The target is an endodeoxyribonuclease from Bacillota, or possibly one domain of it.

Target sequence: MKITIPGTLPTMNEIIDVCKKHWAKYYDMKTINTYVVKFAAKNLPHMKRINLTIHWYCKDKRQDKDNIMAGTKFILDGLKEAGVIENDGWKQIGDINNRFYVDKENPRIEVEVEEIA

Starting nanobody binder, numbered sequentially rather than by an antibody scheme: QVQLVESGGGLVQAGGSLRLSCAASRYISGNYVMAWFRRAPGKEREFVAAIFWTVDLTYYADSVKGRFTISRDHAKNTVSLQMNSLRPEDTAVYYCAIIKRFANLVLDEYYDYWGQGTRVTVSA

All structures and binding effects described here are computed predictions, not experimental findings.

## Variant 1: position 52

The first mutation puts tryptophan in place of the binder's Phe52, a CDR2 residue that rests against target Val36. In terms of predicted binding, this is an improvement over the starting design, and the variant becomes the baseline. Trp52 keeps the Val36 contact and also reaches target Ile32, so the larger ring probably covers more of this hydrophobic helix face.

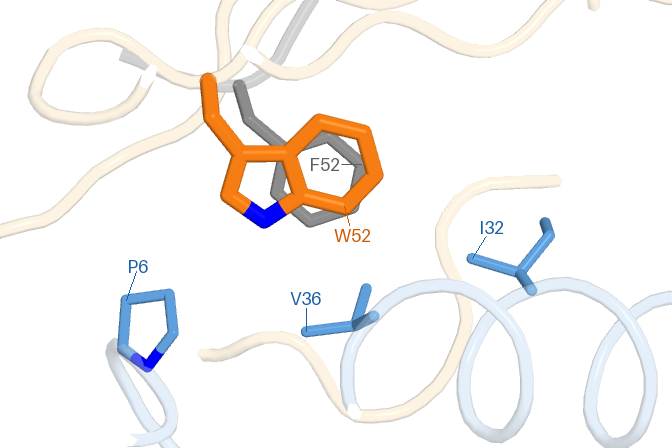
Tryptophan (orange) in place of Phe52 (gray), with target Pro6, Ile32 and Val36 in blue. Each close-up shows one of several predicted models, with close polar atoms joined by dashes; the text follows the consensus of the predictions, so the two can differ.

## Variant 2: position 107

Phenylalanine replaces Leu107 in CDR3, which lies against target Lys25. The computed outcome for engagement of the target is essentially no change, and leucine stays. Phe107 adds contacts with target Val18 and Met29, but other contacts shift and binder Trp52 loses target Ile32, so gains and losses may cancel.

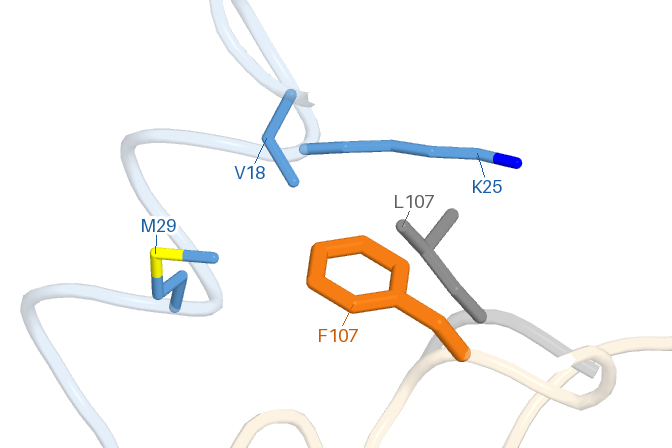
Phenylalanine in place of Leu107, with target Val18, Lys25 and Met29.

## Variant 3: position 106

This variant has tyrosine in place of Val106, a CDR3 residue in contact with target Asp28. After the mutation, the binder is predicted to hold the target far more loosely than the baseline does, so valine is kept. No reliable bound structure emerges. The ring may be too large for the site, but there are no contacts to confirm this.

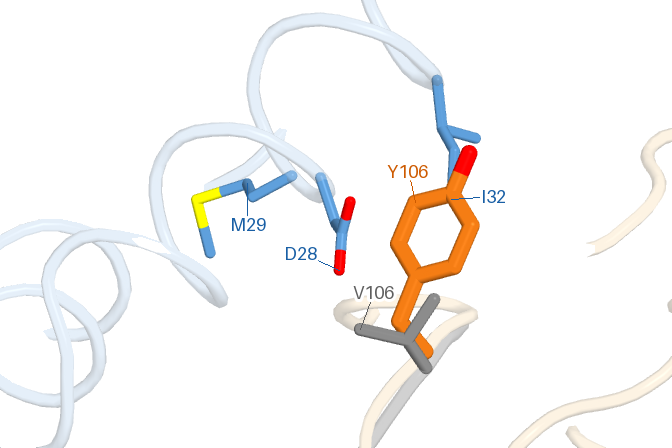
Tyrosine in place of Val106, overlaid on the baseline pose, with target Asp28, Met29 and Ile32.

## Variant 4: position 106

Proline takes the place of the same Val106, next to target Asp28. The variant is expected to bind far less tightly than the baseline and is dropped. Its placement on the target is again uncertain. Proline restricts the backbone and removes an amide hydrogen, so it may, like tyrosine, disturb a loop shape that valine supports.

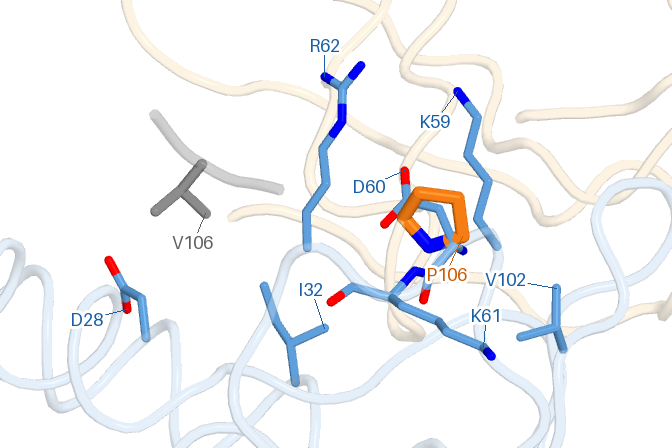
Proline in place of Val106, overlaid on the baseline pose, with target residues including Asp28 and Ile32.

## Variant 5: position 104

Tyrosine replaces Asn104 in CDR3, which touches target Met29. The variant's modelled grip on the target is tighter than before, and it becomes the baseline. Tyr104 lies against target Glu14 and Val18 and hydrogen bonds to Asp17, while binder Glu109 no longer sits near the like charge of Asp17. Packing, the new bond and reduced repulsion may all contribute.

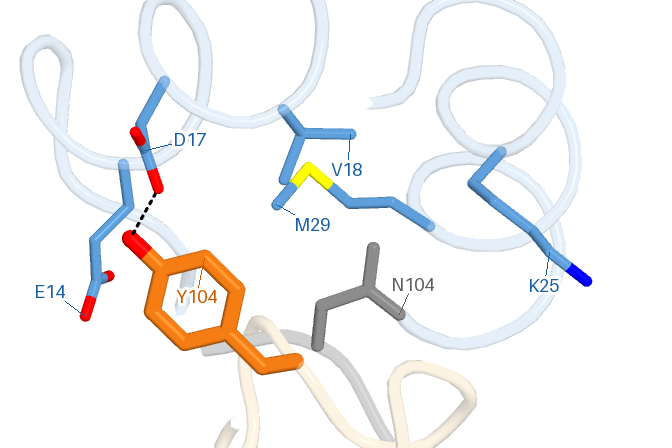
Tyrosine in place of Asn104, with target Glu14, Asp17, Val18 and Met29.

## Variant 6: position 101

Here asparagine stands in place of Arg101, a CDR3 residue that forms a salt bridge with target Glu14. For predicted binding, this is neither a gain nor a loss, and the baseline keeps arginine. Asn101 hydrogen bonds to the same glutamate, which suggests that a neutral polar partner serves about as well as a charged one.

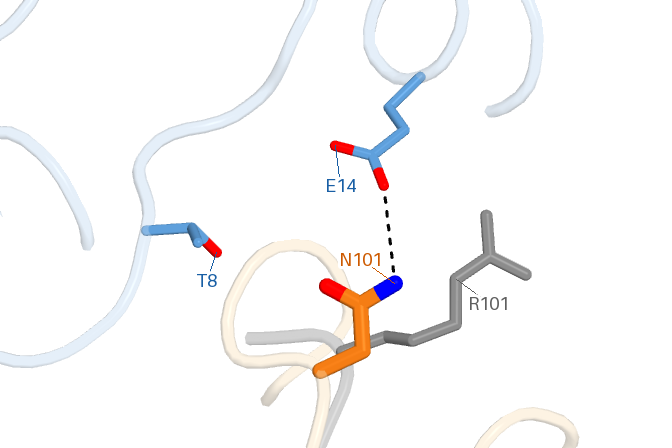
Asparagine in place of Arg101, with target Thr8 and Glu14.

## Variant 7: position 102

The mutation is threonine in place of Phe102, whose ring extends from CDR3 to meet target Gly7. The predicted outcome for target engagement is a large improvement, and this variant is the new baseline. Thr102 hydrogen bonds to target Asn33 through both backbone and side chain. Nearby, binder Ala103 gains contact with target Met29, and binder Tyr104 settles against target Asp17. The small polar residue probably lets the loop seat more closely.

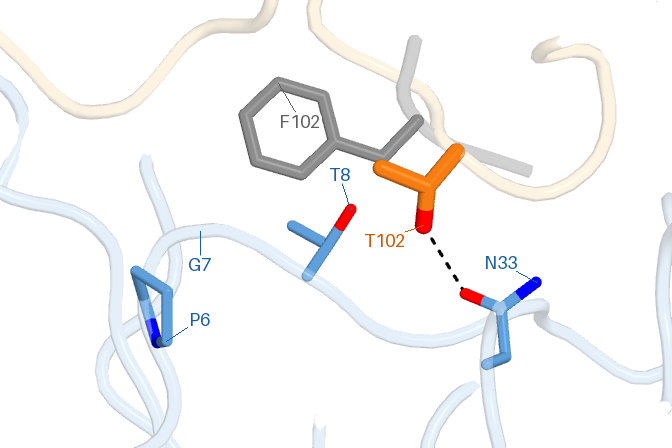
Threonine in place of Phe102, with target Pro6, Gly7, Thr8 and Asn33.

## Variant 8: position 103

Leucine replaces Ala103 of CDR3, which sits among target Pro10, Glu14 and Met29. With this mutation, the binder is expected to hold on far more loosely than the baseline, so alanine remains. Leu103 touches the same residues, and some contacts form elsewhere. However, binder Asn31 loses its hydrogen bonds to target Asn106 and the Pro107 backbone, and binder Trp52 leaves target Ile32. The extra bulk may lever the binder out of position.

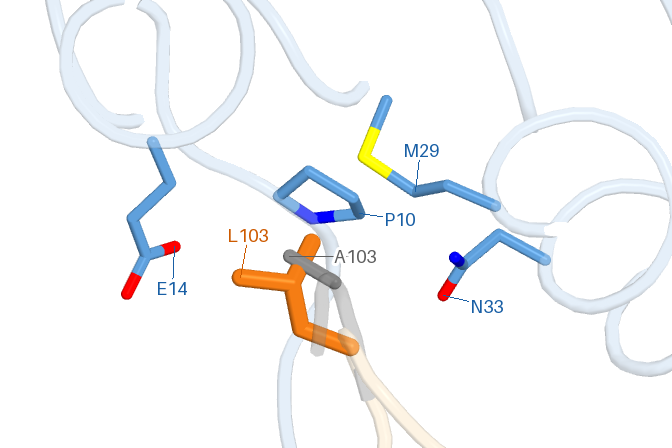
Leucine in place of Ala103, with target Pro10, Glu14, Met29 and Asn33.

## Variant 9: position 104

Phenylalanine in place of binder Tyr104 removes the hydroxyl that bonds to target Asp17, leaving the ring that contacts Glu14, Asp17 and Val18. This variant is predicted to bind less tightly than the baseline and is not carried forward. Phe104 retains Glu14 and Val18 but loses Asp17, and the backbone bond from binder Thr102 to target Asn33 disappears. These losses apparently outweigh a new hydrogen bond between binder Glu109 and target His22.

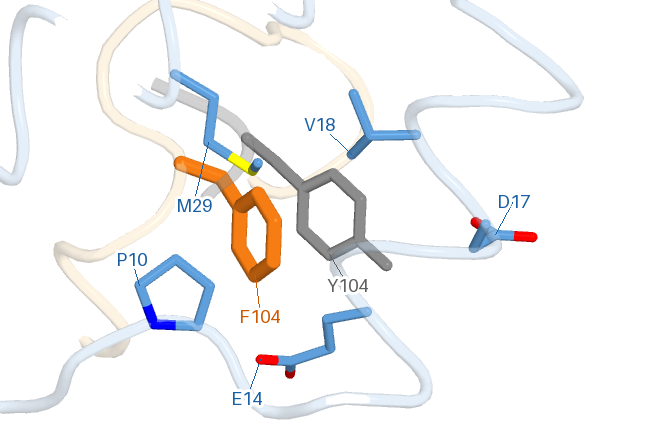
Phenylalanine in place of Tyr104, with target Glu14, Asp17 and Val18.

## Variant 10: position 104

Lysine replaces binder Tyr104, bringing a positive charge to the site beside target Glu14, Asp17 and Val18. The computed grip is far looser than before, and tyrosine stays. Lys104 touches only Glu14 and forms no salt bridge. Binder Thr102 loses its bonds to target Asn33, although binder Ala103 gains a backbone bond there, and binder Glu109 again lies near Asp17. A complementary charge seems unable to make up for the disrupted loop contacts.

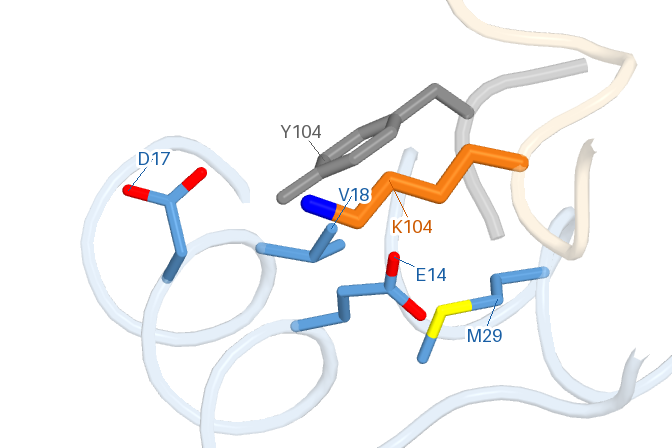
Lysine in place of Tyr104, with target Glu14, Asp17, Val18 and Met29.

## Variant 11: position 110

This variant carries phenylalanine in place of Tyr110, a CDR3 residue that hydrogen bonds to target Asp17 and His22 and leans on the histidine. In terms of modelled binding, it is a step backward, and the baseline is unchanged. Phe110 only grazes those residues, suggesting that the hydroxyl holds the ring against this polar patch.

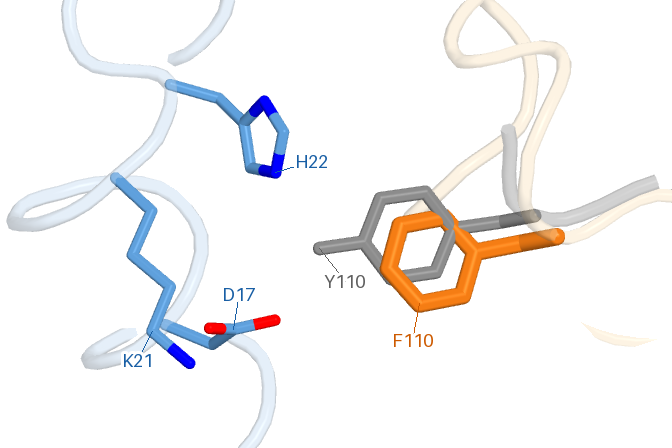
Phenylalanine in place of Tyr110, with target Asp17, Lys21 and His22.

## Variant 12: position 59

Phenylalanine replaces Tyr59 in CDR2, which hydrogen bonds to target Asp28 and rests on Ile32. The predicted outcome for engagement is no appreciable change, so tyrosine is retained. Phe59 keeps the Ile32 contact without the Asp28 bond, and a backbone hydrogen bond appears between binder Gly30 and target Glu105. This hydroxyl seems dispensable, though the new bond may offset its loss.

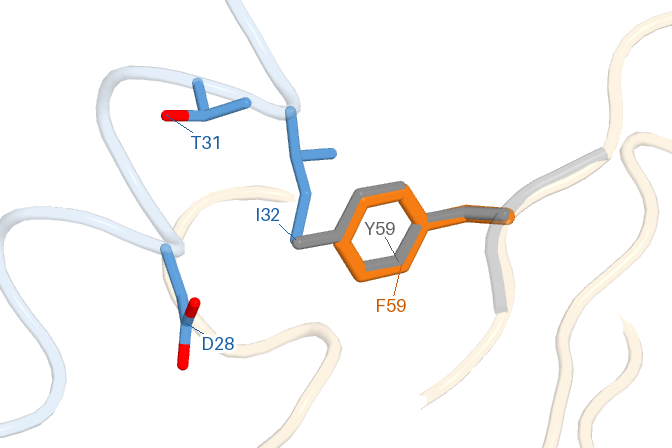
Phenylalanine in place of Tyr59, with target Asp28, Thr31 and Ile32.

## Variant 13: position 59

Leucine in place of binder Tyr59 removes both the ring on target Ile32 and the hydroxyl bonded to Asp28. After this mutation, the modelled binder holds the target more loosely than the baseline does, and the variant is set aside. Leu59 still touches Ile32, while binder Val106 loses contact with target Lys25. Since phenylalanine is tolerated, an aromatic ring probably fits this surface better than a branched chain.

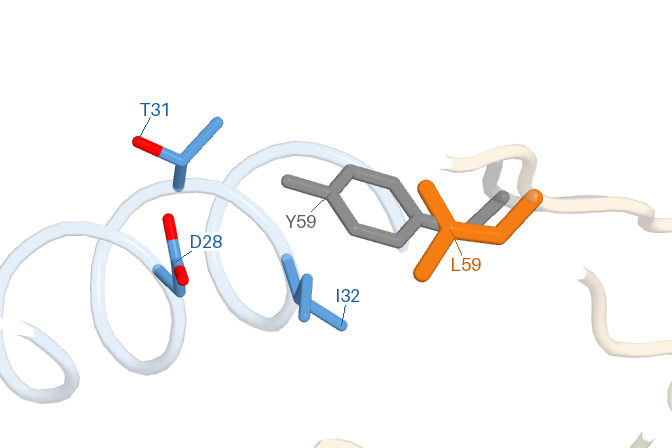
Leucine in place of Tyr59, with target Asp28, Thr31 and Ile32.

## Variant 14: position 104

Valine replaces binder Tyr104, which spans target Glu14, Asp17 and Val18. The variant is expected to bind about as well as the baseline, which stays as it is. Val104 touches only Glu14, and binder Thr102 loses its bonds to target Asn33, but the backbones of binder Thr102 and Ala103 now hydrogen bond to target Thr8. This alternative seating, absent with phenylalanine or lysine, may compensate for the missing tyrosine contacts.

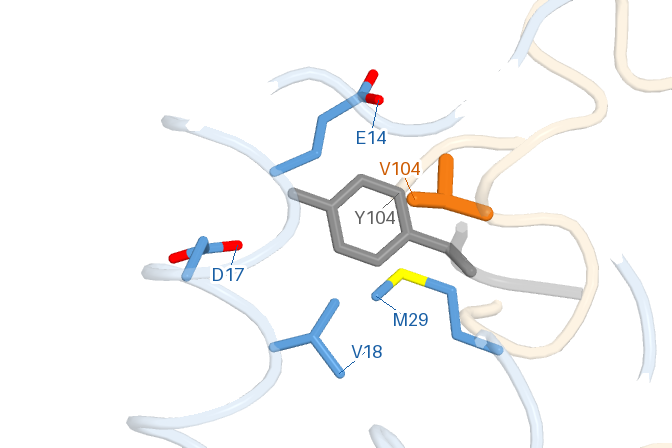
Valine in place of Tyr104, with target Glu14, Asp17, Val18 and Met29.

## Variant 15: position 102

Histidine takes the place of binder Thr102, the hydrogen bond partner of target Asn33. The predicted grip is much looser than before, so threonine is kept. His102 makes only marginal contact with target Pro6, Gly7, Thr8 and Asn33. The packing of binder Ala103 against target Met29 and of Tyr104 against Asp17 is also lost. As with the original phenylalanine, a ring here probably keeps the loop from seating closely.

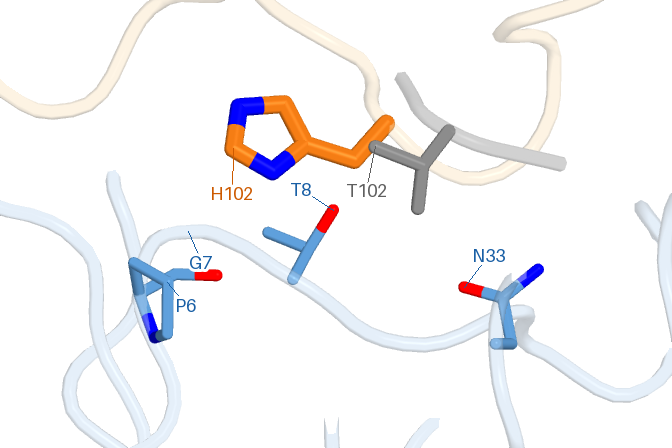
Histidine in place of Thr102, with target Pro6, Gly7, Thr8 and Asn33.

## Variant 16: position 59

The mutation is aspartate in place of binder Tyr59, which contacts target Asp28 and Ile32. In terms of computed binding, this is a large step backward from the baseline, and it is not adopted. Asp59 scarcely reaches Ile32. Lost hydrophobic packing is a likely cause, perhaps compounded by a negative charge near Asp28.

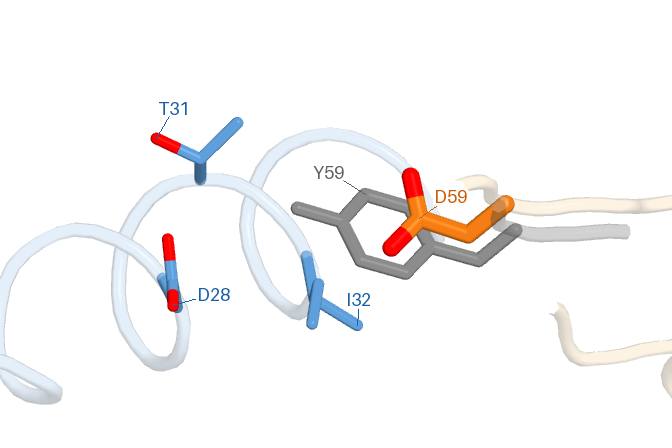
Aspartate in place of Tyr59, with target Asp28, Thr31 and Ile32.

## Final design and target preferences

The best design is variant 7, with tryptophan in place of Phe52, threonine in place of Phe102 and tyrosine in place of Asn104. It is predicted to bind far better than the starting nanobody, and its interface is modelled with confidence.

Final sequence: QVQLVESGGGLVQAGGSLRLSCAASRYISGNYVMAWFRRAPGKEREFVAAIWWTVDLTYYADSVKGRFTISRDHAKNTVSLQMNSLRPEDTAVYYCAIIKRTAYLVLDEYYDYWGQGTRVTVSA

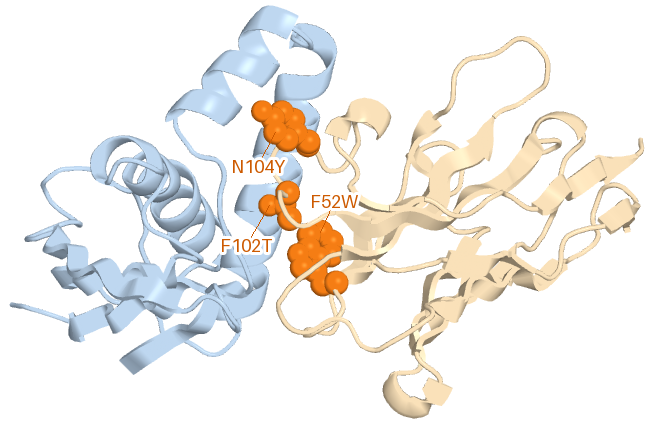
The final complex, with the target in pale blue, the binder in pale orange and the mutated side chains Trp52, Thr102 and Tyr104 as orange spheres.

The predictions favor a binder whose CDR2 covers the hydrophobic helix face of target Ile32, Tyr35, Val36 and Phe39, using tryptophan at 52, leucine at 57 and an aromatic ring at 59. In CDR1, Ser29 and Asn31 hydrogen bond to the target loop from Glu105 to Pro107, although these positions, like 57, are untested by mutation.

In CDR3, the predictions favor a small polar threonine at 102 to bond with target Asn33, and compact residues at 103 and 106, namely alanine and valine. Tyrosines at 104 and 110 offer hydroxyls to target Asp17, with valine a comparable alternative at 104. Asparagine at 101 and phenylalanine at 107 are tolerated without benefit.

The choices to avoid, on the same predictions, are rings at 102, added bulk at 103, phenylalanine or lysine at 104, tyrosine or proline at 106, loss of the hydroxyl at 110, and leucine or especially aspartate at 59.